Engineer: Which surface of the target does this nanobody cover?

Analyst: The target is guanyl-specific ribonuclease Sa, a bacterial enzyme that cuts RNA. The binder covers the end of a helix, a nearby loop and stretches near both termini. All structures and changes in binding here are predictions, not measurements.

Engineer: The target sequence is MRGDDRRGDAYPAFLPREAHDVLRRIAAGGPFDHRQDGSTFQNRENRLPKQPRGYYREYTVETPGSDDRGARRIVTGGDPPREYFYSDDHYRSFRRFDLAEGASR

The starting binder is QVQLQESGGGLVQAGSSLRLACAATGSNFRILVSGWYRQAPGKQRGMVAIIYLSGRTNYADSVKGRFTISRDNAKNTVYLQMNSLKPEDTATYYCHAFTEETRSGLYLLLAYWGQGTQVTVSS

Modelled complex:
Amino acid sequence: MRGDDRRGDAYPAFLPREAHDVLRRIAAGGPFDHRQDGSTFQNRENRLPKQPRGYYREYTVETPGSDDRGARRIVTGGDPPREYFYSDDHYRSFRRFDLAEGASR
Amino acid sequence: QVQLQESGGGLVQAGSSLRLACAATGSNFRILVSGWYRQAPGKQRGMVAIIYLSGRTNYADSVKGRFTISRDNAKNTVYLQMNSLKPEDTATYYCHAFTEETRSGLYLLLAYWGQGTQVTVSS
């Protein structure tokens, strides 16, 4: 054990803090704050690899101070999720990321 | 650190039942989603059944109506009740859990796999 902040190991630095809560809720199966959360992401512009219908799901990541849903999103692939993507520009671009596996003893 | 230990596998005749258990041990953790995957020789590992903390479940089509996933949160144990077993269910069954772990006021989301338990269904 290195003694480092394990949160940094579990989450990529580019994710805003608000994404961490969403990732916990995704892993727990809910509850979510927006009706759109957990709905199918259609991937109509093929910005993500092609997958069967329903493979991708979308989730809102809160933008502090915003009165609307803002542009921050997490998209997952699979159930349970096997792939994670983050967008801060309403699906115009994505960054793929992984969550850490449990450390060996 | 969390450890997953599977039990309940074995050799049974078609039409029989088995109950798998997967116990999670460790400190300062909570299971957010857990379940069972299986892999037969020459095939890819596939989801069998999962249960989320919310209570939502998901099953592979091939096991719907025959298998039931449940959990006992007090024991950190997830169960797979497997009824009407078929030779096609023969596989190594792996427990999987995705946890939230608290360390010094920080939350970590981590995935764990068990070592697997063999289920063999003879005709």

Numbering runs sequentially along each chain, without an antibody scheme. Each candidate is compared with the reference, the best design so far. What does the binder's CDR3 mutation Y107R do?

Analyst: Predicted binding is greatly improved, making this the reference. The tyrosine only grazes the target's Y11 and R24. The arginine packs against R24 despite their like charges, and backbone hydrogen bonds form with both residues. Binder L109 also gains one to Y11, so the benefit may come from a better-seated loop.

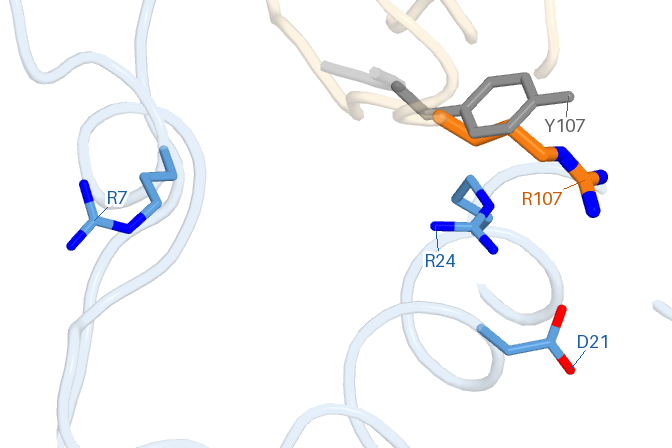
Y107R, with the old side chain gray, the new one orange, and target R7, D21 and R24 blue. These views use one predicted model apiece and draw its polar contacts as dashes; only those that persist from model to model count as bonds in the text.

Engineer: And Y112F, also in CDR3?

Analyst: Predicted affinity is lower. Tyrosine rests against target G102 and A103, while phenylalanine keeps only G102. The hydroxyl may extend the ring's reach along this tail.

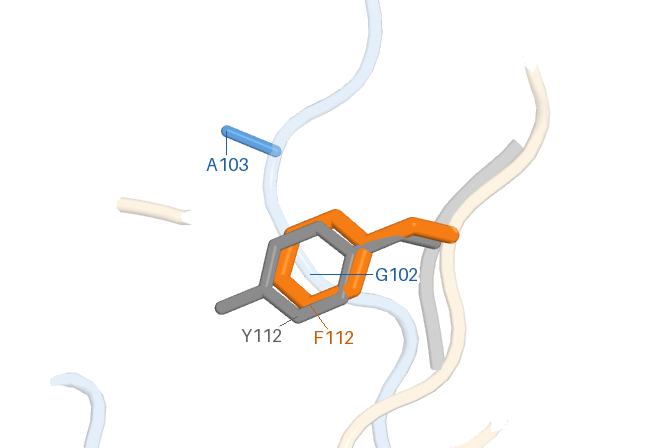
Y112F with target G102 and A103.

Engineer: What about the same swap in CDR2, Y52F?

Analyst: It is predicted to be severely damaging. Y52 lies against target A27, A28 and G29 and hydrogen-bonds to D79. With phenylalanine, the binder cannot be placed reliably. Only the hydroxyl is removed, which suggests that its bond to D79 anchors the loop.

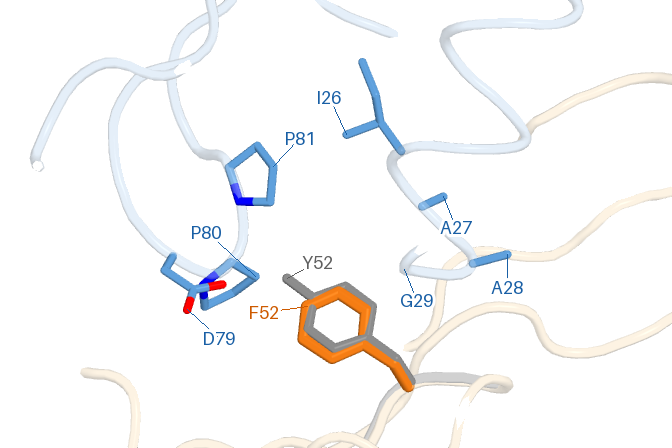
Y52F with target A27, A28, G29, D79 and P80.

Engineer: Next door, L53N?

Analyst: Predicted binding is reduced. Leucine covers target A28, whereas asparagine hardly reaches it, and binder S54 stops packing against G29. A polar amide is probably a poor partner for alanine's methyl group.

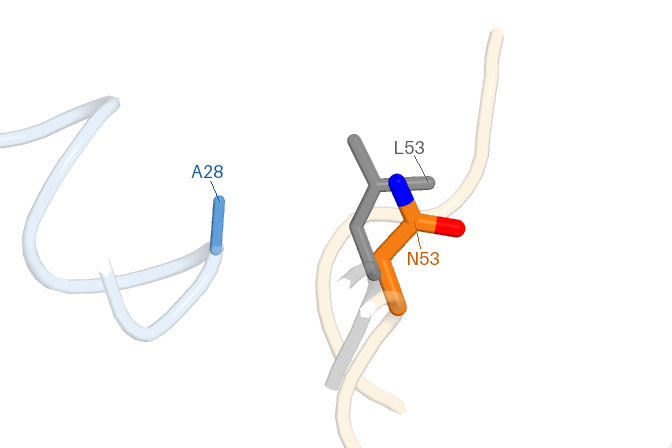
L53N with target A28.

Engineer: How does N58D in CDR2 fare?

Analyst: The modelled interface deteriorates sharply. N58 hydrogen-bonds to both the side chain and backbone of target D79, while the mutant has no trustworthy binding position. Aspartate cannot donate those bonds and would likely repel D79.

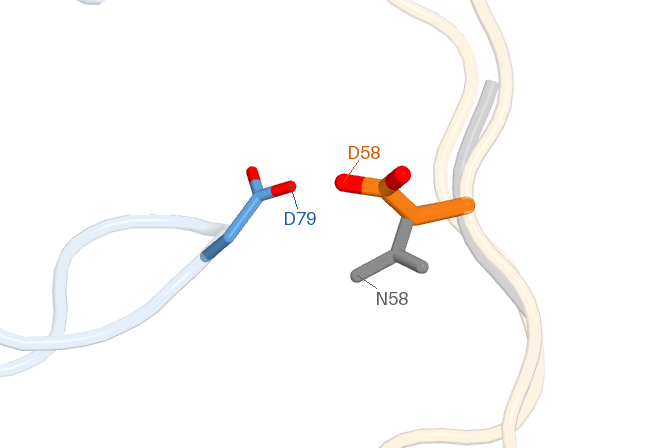
N58D, laid onto the earlier design's pose, with target D79.

Engineer: Moving to CDR1, what happens with L32P?

Analyst: Predicted affinity is much lower. Leucine spans R24, A27 and A28 on the target helix, and proline misses R24. Binder Y37 and I50 gain packing on the target's P80 and D79 respectively, but L53 and S54 lose contacts at the helix end, including a backbone hydrogen bond. The short, rigid residue may disturb neighbouring CDR2.

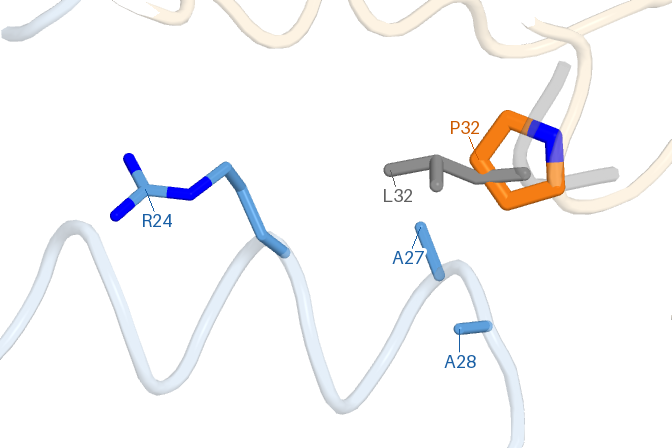
L32P with target R24, A27 and A28.

Engineer: And L32I?

Analyst: That is predicted to be strongly deleterious. Leucine's packing on the helix gives way to an uncertain placement of the whole binder. Isoleucine is similarly hydrophobic but branches nearer the backbone, so shape seems to matter here.

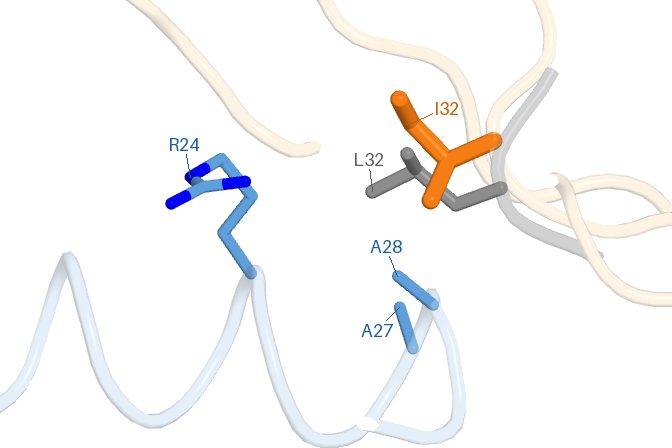
L32I with target R24, A27 and A28.

Engineer: Back in CDR3, L110Y?

Analyst: Predicted binding is greatly reduced. Leucine touches target A100, and tyrosine adds A10 and G102. Other binder residues gain packing too, although L109 loses target R24. The contacts do not readily explain so large a drop.

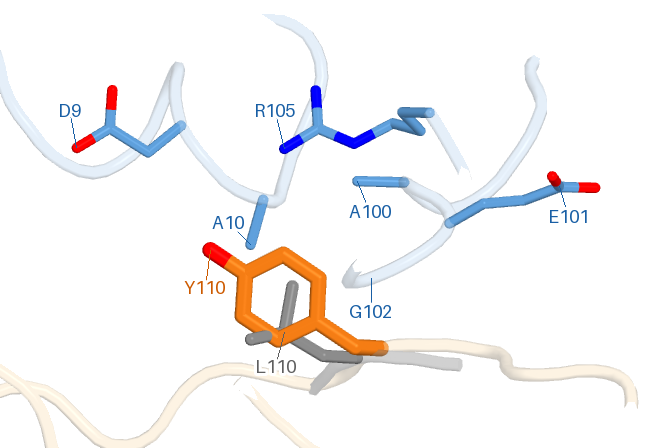
L110Y with target A10, A100 and G102.

Engineer: What does F98Q, in the same loop, do?

Analyst: It is predicted to be beneficial and joins Y107R in the reference. Phenylalanine packs against target L99, whereas glutamine only brushes A27, Y84 and L99. Lighter contact is no obvious reason for a gain, though a slimmer, flexible side chain may fit more easily.

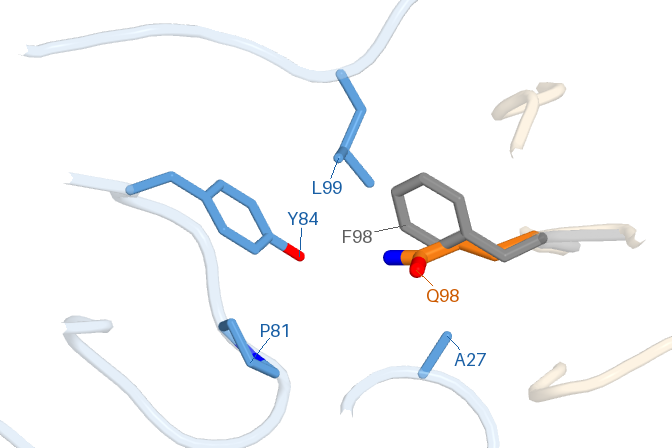
F98Q with target A27, Y84 and L99.

Engineer: What if the binder's new arginine is replaced, with R107L?

Analyst: Predicted affinity is lower, so arginine stays. Leucine still packs against target R24 and removes the like-charge pairing, and binder S104 gains a hydrogen bond to R7. But the backbone bonds with Y11 and R24 disappear. As with tyrosine, their absence may be the cost.

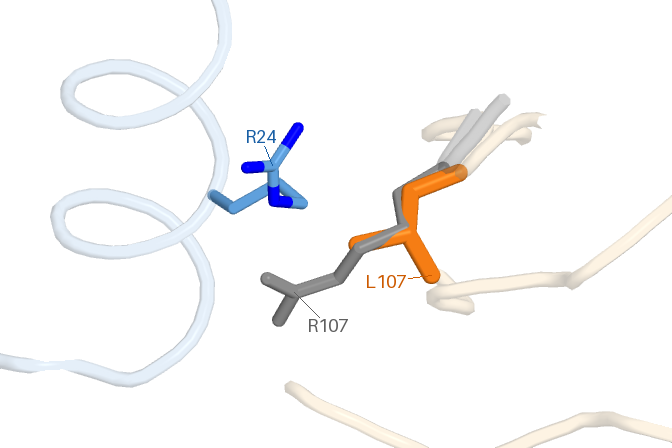
R107L with target R24.

Engineer: How about L110D?

Analyst: The modelled interface deteriorates badly. Leucine sits against target A100 and G102, while aspartate just skims R6 and A103. The binder shifts, its R107 loses the bond to Y11, and its R56 approaches the like-charged target R57. A short, charged group seems ill suited to this nonpolar spot.

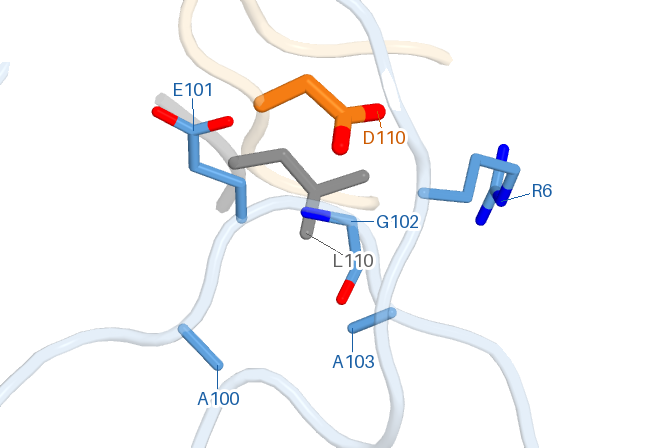
L110D with target R6, A100, G102 and A103.

Engineer: And L106V, earlier in CDR3?

Analyst: Predicted binding is essentially unchanged, and the reference keeps leucine. Both side chains pack against target R7, so the shorter one appears sufficient. Binder Q1 loses contact with A103 at no evident cost.

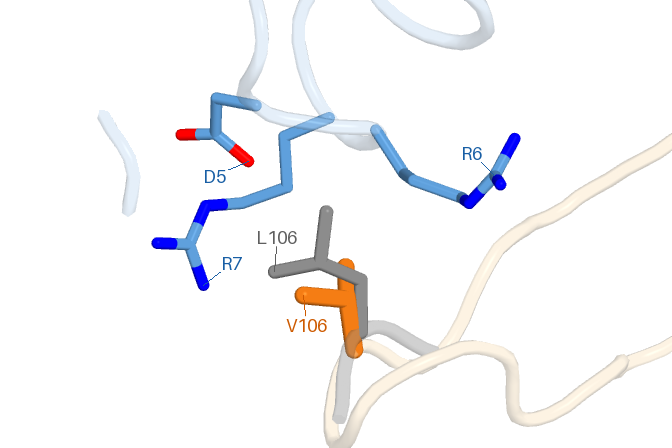
L106V with target R7.

Engineer: What about I50W in CDR2?

Analyst: It is predicted to be neutral and is not carried forward. Tryptophan packs against target P80 as isoleucine does, while binder N58 loses its packing on D79. There seems to be room for bulk, but no reward for it.

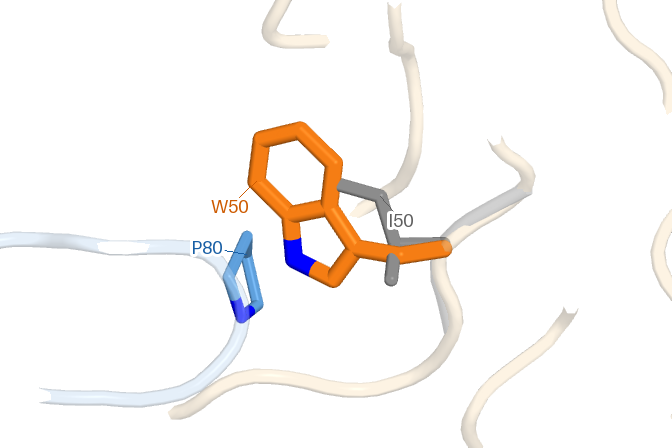
I50W with target P80.

Engineer: How does A111F in CDR3 compare?

Analyst: Predicted binding is improved, and this candidate becomes the reference. Alanine makes backbone-to-backbone hydrogen bonds with target A100 and G102. Phenylalanine preserves them and lays its ring against L99, A100 and E101, probably adding buried surface to a stretch already held in place.

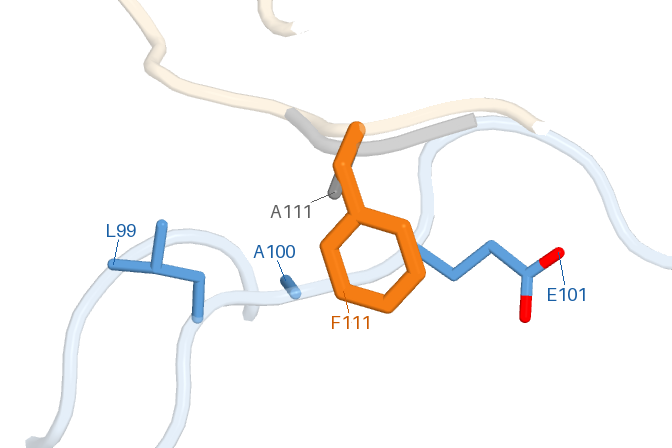
A111F with target L99, A100 and E101.

Engineer: And Y112E beside it?

Analyst: Predicted affinity is far lower. Tyrosine packs against target G102, but glutamate merely grazes A103 and S104. Binder S54 gains a hydrogen bond to G29, while L32, V33 and L106 lose packing. Glycine exposes its backbone, which a flat ring probably covers better than a flexible acid does.

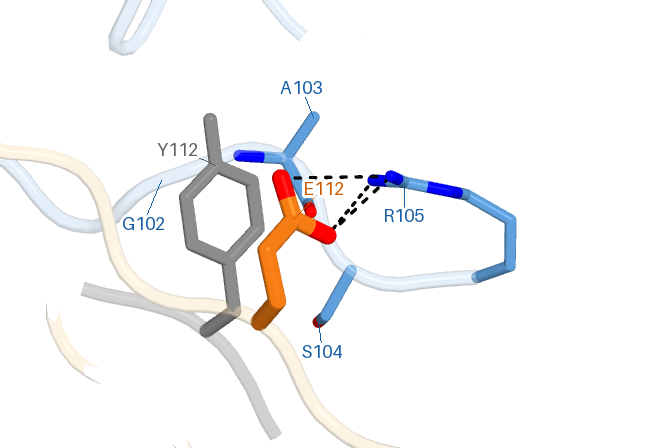
Y112E with target G102, A103 and S104.

Engineer: What happens with L110R?

Analyst: It is predicted to be deleterious. In this reference, leucine nestles against target A10, A100 and G102. Arginine makes only glancing contact with G8 and the stretch from A100 to A103. Binder Y52 gains packing, but M47, L106 and L108 lose some. A long, charged side chain apparently sits poorly here.

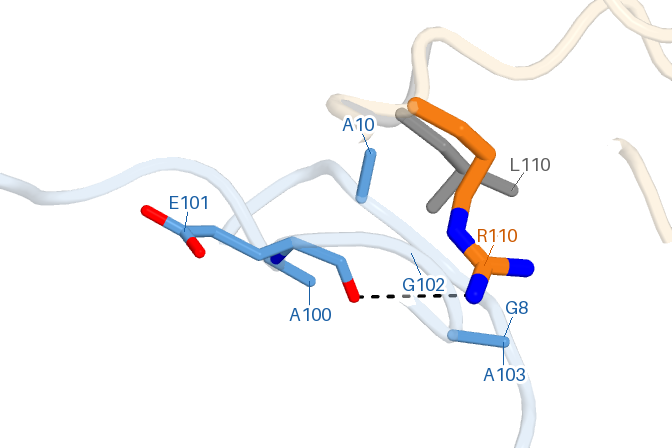
L110R with target G8, A10, A100 and G102.

Engineer: And L110G?

Analyst: Predicted binding is drastically reduced. Glycine has no side chain to replace leucine's contacts with target A10, A100 and G102, and no dependable arrangement of the complex emerges. Extra loop flexibility may contribute.

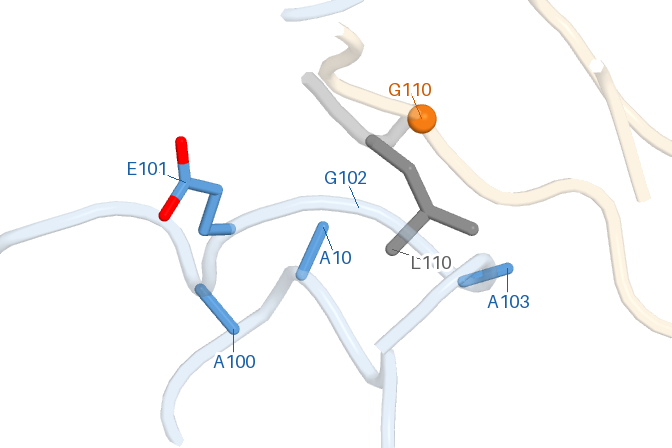
L110G with target A10, A100 and G102.

Engineer: Which design is best overall?

Analyst: The one combining Y107R, F98Q and A111F. Its predicted binding is greatly improved over the start, and its interface is modelled with confidence. Here binder R107 also forms a salt bridge with target D21.

Its sequence is QVQLQESGGGLVQAGSSLRLACAATGSNFRILVSGWYRQAPGKQRGMVAIIYLSGRTNYADSVKGRFTISRDNAKNTVYLQMNSLKPEDTATYYCHAQTEETRSGLRLLLFYWGQGTQVTVSS

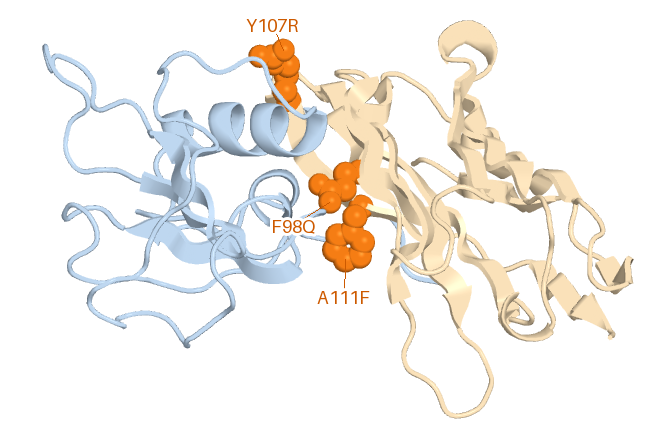
The final complex, with the target pale blue, the binder pale orange and side chains that differ from the start as orange spheres.

Engineer: So what does this target want from a binder?

Analyst: The predictions favor hydrogen-bond donors facing target D79, namely binder Y52 and N58, with R56 supplying a salt bridge. Against the target helix they favor leucine at binder positions 32 and 53. In CDR3, they favor arginine at 107 near D21 and R24, and glutamine over phenylalanine at 98. The target's C-terminal tail is best matched by binder L110, F111 and Y112, which combine nonpolar packing with backbone hydrogen bonds. Binder positions 50 and 106 each tolerate the other hydrophobic residue tried.

The predictions argue against acids at binder positions 58, 110 and 112, removing either hydroxyl from Y52 or Y112, and proline or isoleucine at 32. At 110, aromatic, charged and absent side chains all fall short, so leucine's moderate size and nonpolar character look like the best fit.